The starting design is a 73-residue minibinder that rests its first two helices against a mostly helical surface of its target, ER membrane protein complex subunit 2 from Entamoeba (possibly a single domain of it).

Target sequence: MDKVIIAEKSGNIENIEIAITEILKKDPINKEAIQRLIALRIQQGNNDEAISLLQKYNEIYMETQAFVQLAELYCTEVRYNDAFDIMQEVVMMEPSNFYMWQFAGEIALQLNAVKEARKMFLSACKLSDYKYVRALKSTVFVLGLSKESKTKSEAIAARLQQLLDEYQPSIDKQKRNFF

Starting design: STLARLFLALPPEAFLEAYSRFFEIYDSSGSAEETIARYQELVADIAERVDPSLRGEAAELLREASELARRSS

From binder helix 1, A4 and F7 lean on target F141, while the backbones of binder L8 and L10 hydrogen-bond to target K137. Helix 2 lays P12, F15, L16 and Y19 along a largely nonpolar stretch that includes target V140, L160 and L164, and its D27 forms a salt bridge with target K150. All structures and binding effects described here are computed, not measured. Each round modifies the parent sequence, the best design up to that point.

The first round makes the substitution L8E, and the result is a large predicted loss. Binder L8 lies against the side chain of target K137, but the variant cannot be placed reliably. Although glutamate could pair with lysine, this site probably calls for nonpolar contact with the lysine's hydrocarbon stem.

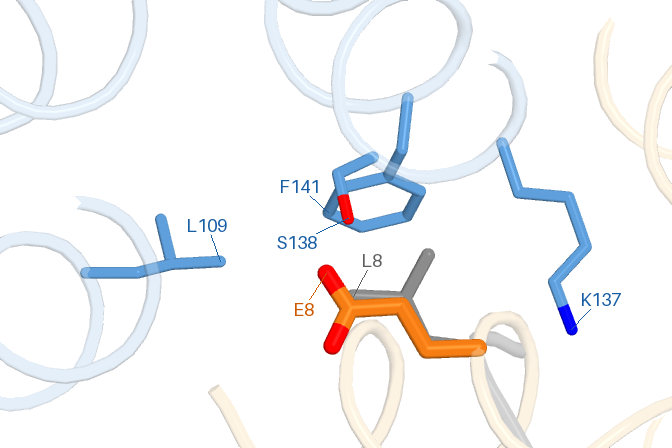
L8E on the parent's pose near target K137, S138 and F141, with the old side chain gray, the new one orange and target residues blue. Only one of the repeated predictions is pictured each time, with dashes for its possible hydrogen bonds; the text goes by what most predictions agree on, which may be fewer bonds.

L8M, at the same position, scores far below the parent sequence and also lacks a dependable pose. Methionine is nonpolar but unbranched and flexible, which suggests that leucine's shape matters as well as its hydrophobicity.

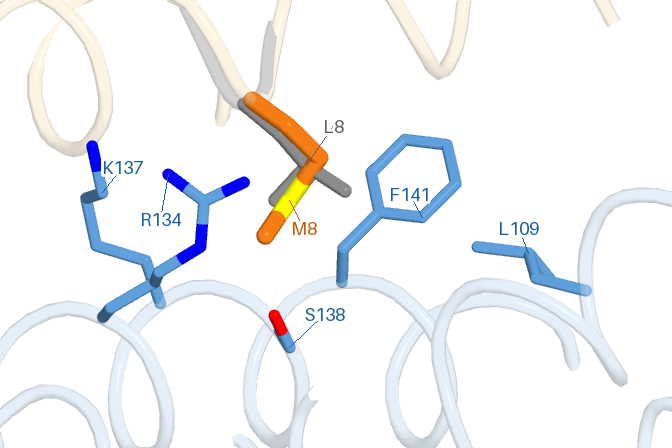
L8M overlaid on the parent's pose beside target R134, K137, S138 and F141.

F15A is predicted to diminish binding sharply. The ring of binder F15 spans target K137, V140 and F141. A methyl group would leave most of that space empty, which may explain why no clear binding mode emerges.

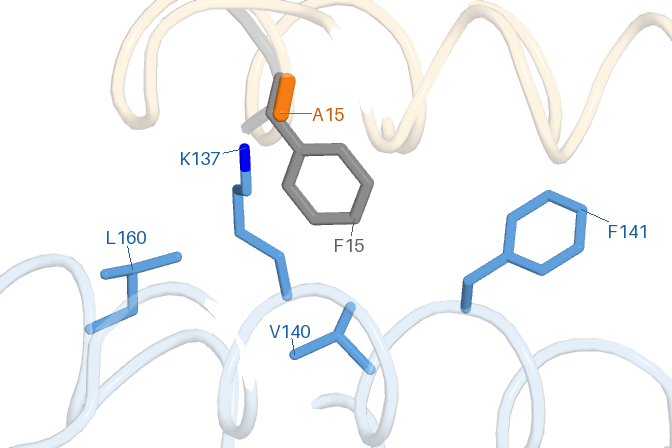
F15A on the parent's pose, with target K137, V140, F141 and L160.

For F7Y, the predicted effect is negative. Binder F7 meets target F141, and adding a hydroxyl leaves the pose uncertain. The polar group may be awkward to accommodate in this nonpolar contact.

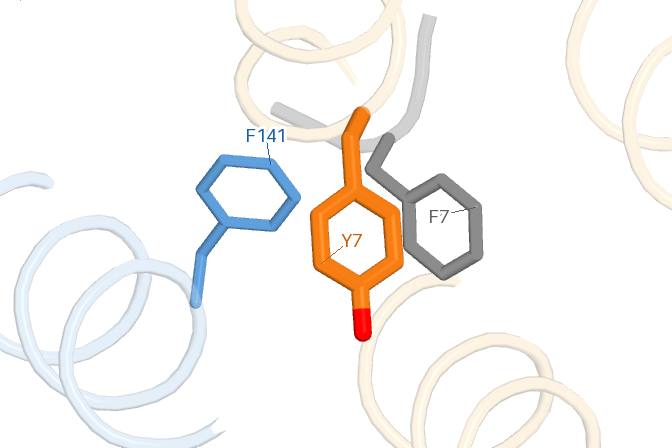
F7Y next to target F141.

Y19M brings a large predicted gain. In helix 2, the tyrosine touches target V140 and hydrogen-bonds to target S153. Methionine gives up that bond, keeps V140 and reaches F141, so a pliable nonpolar chain seems to suit this spot better than a rigid ring with a polar tip. M19 enters the parent sequence.

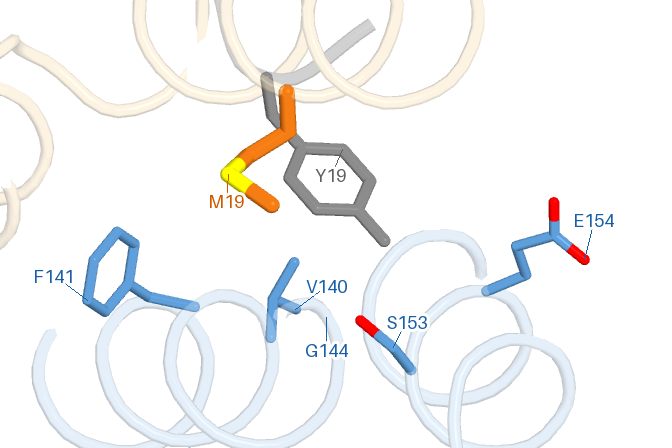
Y19M among target V140, F141, G144, S153 and E154.

L8F scores far below this new parent. The leucine contacts target K137 and F141, whereas the phenylalanine lies against target L163, E166 and Y167 in a different pose. With charged, flexible and aromatic replacements all faring poorly, the original site appears to fit leucine closely.

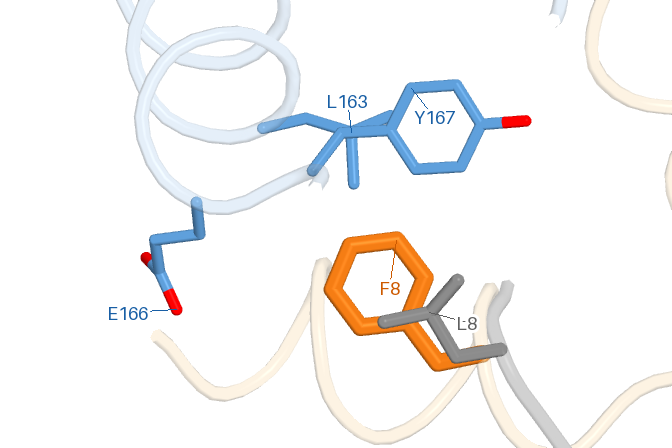
L8F with target L163, E166 and Y167, the parent binder overlaid on the variant's pose.

P12V is predicted to boost binding. Near the start of helix 2, the proline touches target V133, K137 and L164. Valine retains L164, trades the others for L160 and I171, and makes a backbone hydrogen bond to target D172. Proline has no amide hydrogen to donate, so freeing the backbone may help alongside the new nonpolar contacts. Binder F15 also shifts from target F141 to L160. V12 is carried forward.

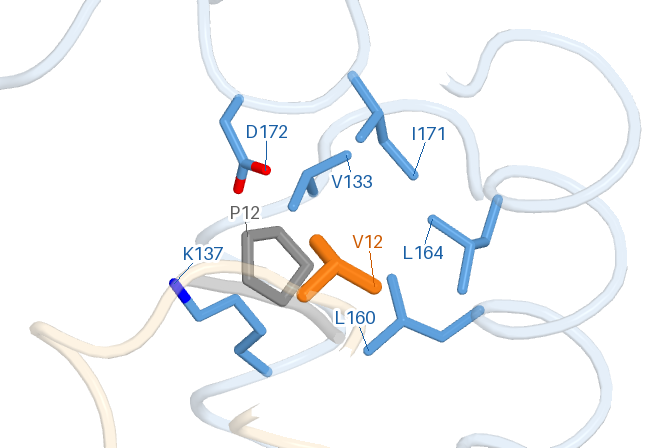
P12V surrounded by target V133, K137, L160, L164, I171 and D172.

The next round combines L3V, F22L and F23M, for a large predicted loss. Binder V3 still meets target F141, but L22 does not hold the contact that F22 makes with target L145. F23 covers target G144, K150, S153 and E154, while M23 only grazes K150 and S153. Farther away, binder V12 loses target I171 and D172, and binder E13 loses L164. The interface seems to loosen broadly, though no single substitution can be blamed.

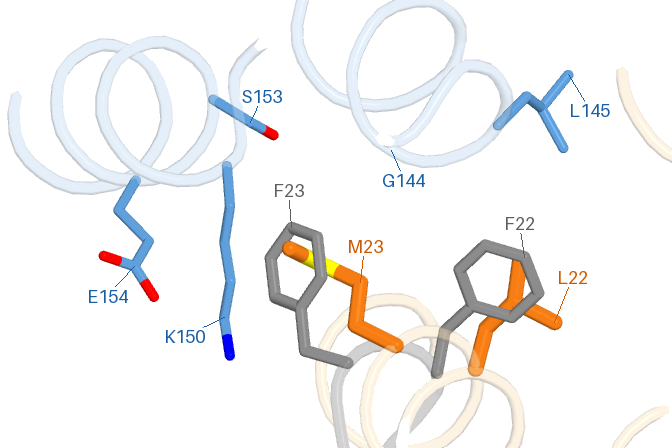
F22L and F23M near target G144, L145, K150, S153 and E154.

With Y26F, the predicted effect is strongly negative. Binder Y26, in helix 2, hydrogen-bonds to the backbone of target L145 and rests against S146. Phenylalanine lacks the hydroxyl and merely brushes target K147, and binder V12 again lets go of I171 and D172. The hydrogen bond plausibly helps hold the whole helix in position.

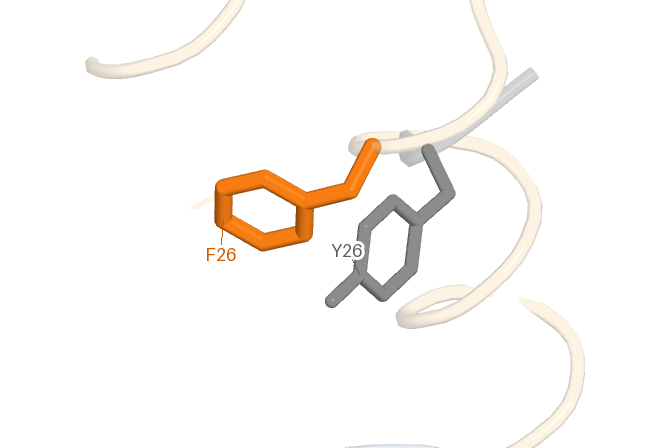
Y26F with the parent binder overlaid on the variant's pose, and no target residue near enough to draw.

L10K is predicted to diminish binding greatly, and yields no trustworthy pose. This loop residue bonds to target K137 through its backbone, which lysine could also do. A positive charge beside K137 may be repelled, or the loop may need leucine to keep its shape.

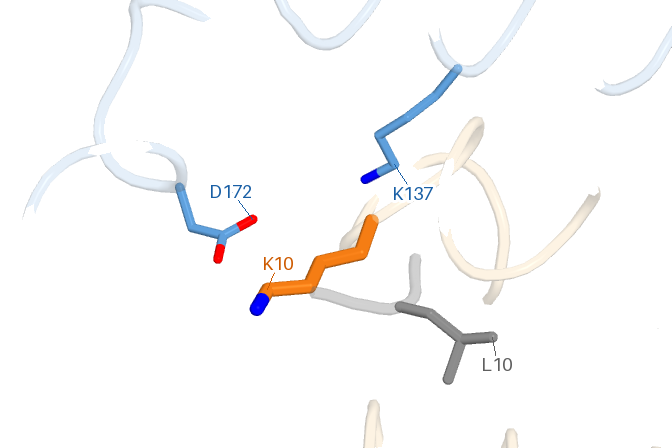
L10K on the parent's pose near target K137 and D172.

Together, A4M, V12F and D27E score far below the parent sequence. They enlarge the binder residues facing target F141, the L160/L164/I171 patch and K150, respectively. Crowding is conceivable, but the model finds no convincing arrangement and the individual effects cannot be separated.

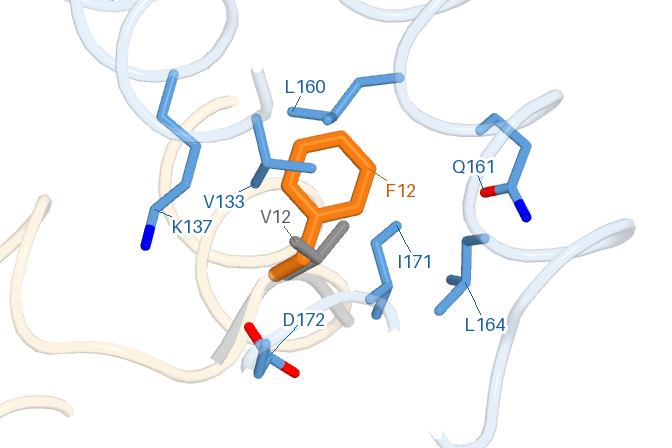
V12F on the parent's pose amid target V133, K137, L160, Q161, L164, I171 and D172.

E13I gives a large predicted loss. Binder E13 lies against target L164, seemingly a good neighbor for isoleucine, yet the variant has no well-defined pose. The contacts do not explain this, although glutamate often stabilizes the first turn of a helix.

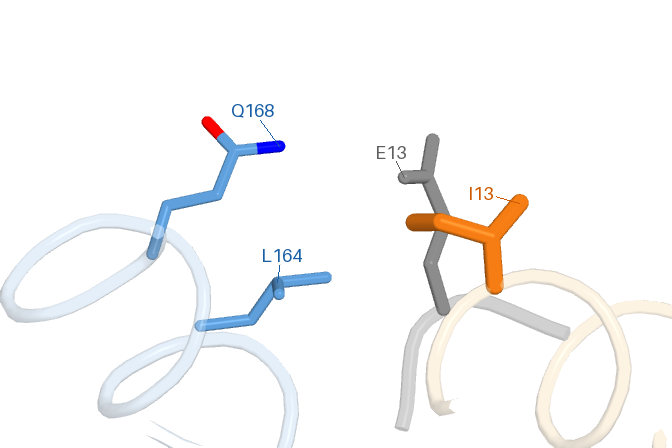
E13I overlaid on the parent's pose beside target L164 and Q168.

The predicted effect of F7W is strongly negative. Tryptophan still touches target F141, so a lost partner is not the explanation. Taken with F7Y, this suggests little tolerance for a ring larger or more polar than phenylalanine's.

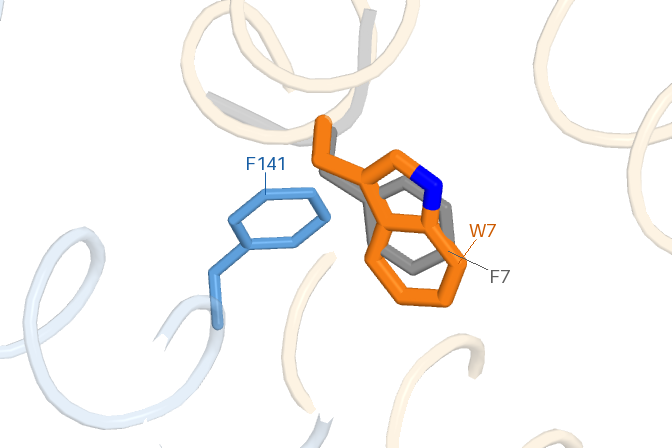
F7W alongside target F141.

Y26K scores about level with the parent sequence, which stays unchanged. Lysine drops the contact with target S146 but preserves the hydrogen bond to the backbone of L145. Set beside Y26F, this implies that a donor able to reach the target backbone matters more than an aromatic ring.

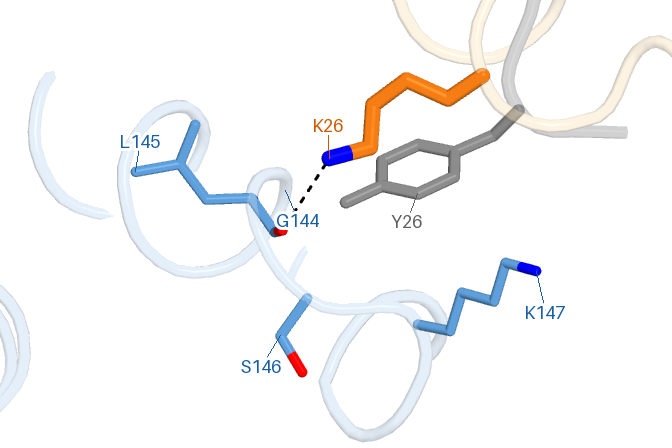
Y26K facing target G144, L145, S146 and K147.

F15M produces a large predicted loss. Binder F15 now sits among target K137, V140 and L160, and with methionine the complex no longer settles into a reliable arrangement. Since alanine also fares badly, the site probably needs the broad, flat face of the ring.

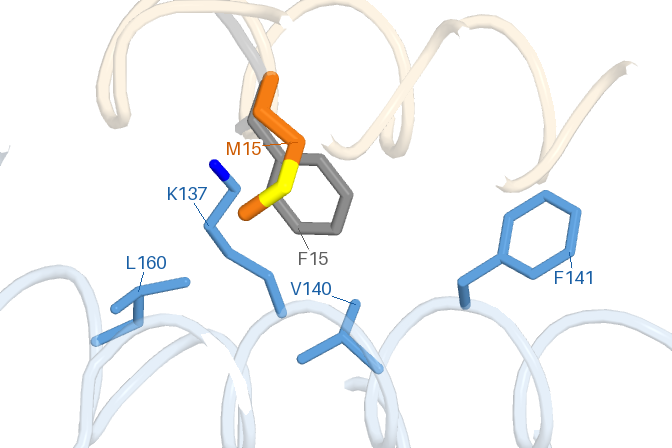
F15M on the parent's pose among target K137, V140, F141 and L160.

The combination of S1M, F23S and Y26K yields a predicted gain. At the binder's N terminus, S1 only skims target L109, Q110 and N112, whereas M1 forms a backbone-to-backbone hydrogen bond with L109 and nestles against F141 and L145. S23 replaces the broad contact of F23 with a hydrogen bond to target K150, and K26 bonds to the backbone of target G144. Binder R5 also picks up target Q110, and binder F15 regains F141. Y26K alone is neutral and the other two are not tested singly, so the credit belongs to the set. All three join the parent sequence.

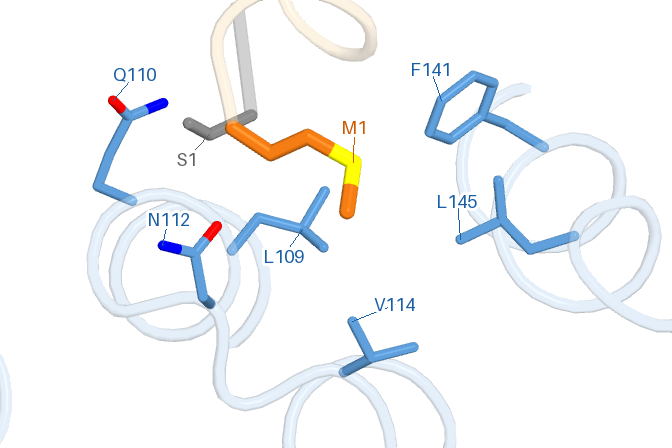
S1M near target L109, Q110, N112, V114, F141 and L145.

F15M, L16T and K26H together are predicted to diminish binding severely, leaving no credible pose. They remove the binder's ring at position 15, shorten the side chain lying on target A157, L160 and Q161, and alter the donor to target G144. F15M is damaging alone and may be enough to account for the result.

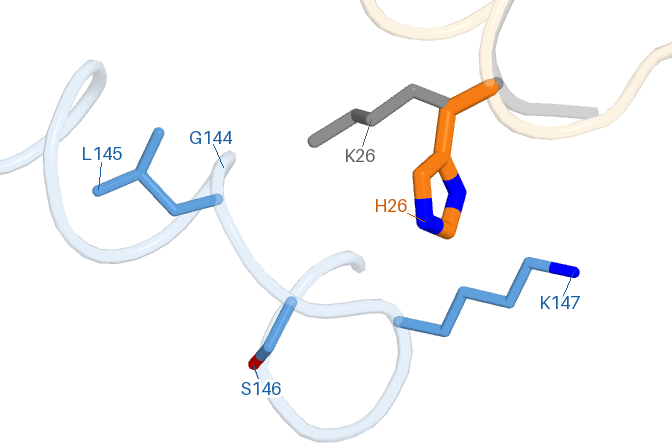
K26H on the parent's pose beside target G144, L145, S146 and K147.

The best design overall carries S1M, P12V, Y19M, F23S and Y26K. It scores far above the starting design, and its interface is predicted with confidence.

Final design: MTLARLFLALPVEAFLEAMSRFSEIKDSSGSAEETIARYQELVADIAERVDPSLRGEAAELLREASELARRSS

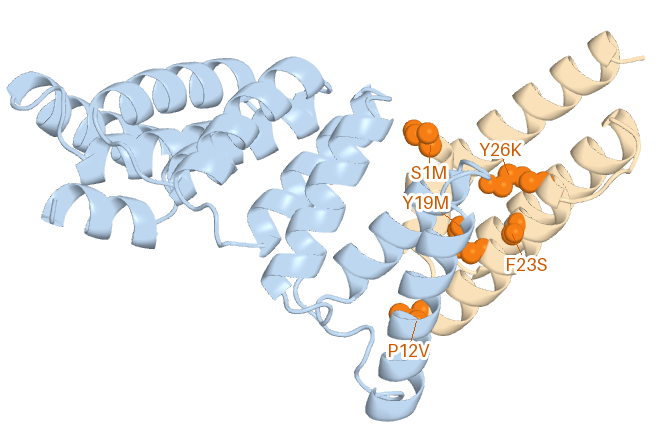
The final complex, with the target pale blue, the binder pale orange and side chains that differ from the start as orange spheres.

The predictions favor a binder that surrounds target F141 and the neighboring K137 and V140 with closely fitted nonpolar side chains: phenylalanine at binder positions 7 and 15, leucine at 8 and methionine at 19. Valine at 12 and leucine at 16 cover the patch around target L160, while the backbone at 8, 10 and 12 supplies hydrogen bonds to target K137 and D172. Further along helix 2, the models favor a long hydrogen-bond donor at 26 for the target backbone at G144 or L145, and the best design meets target K150 with S23 and D27. Methionine at 1 extends the nonpolar cover to target L145, though its support, like that of S23, comes only from a combined change. The predictions argue against larger rings at 7, replacing L8, losing the ring at 15, lysine at 10, isoleucine at 13 and a side chain at 26 that cannot hydrogen-bond.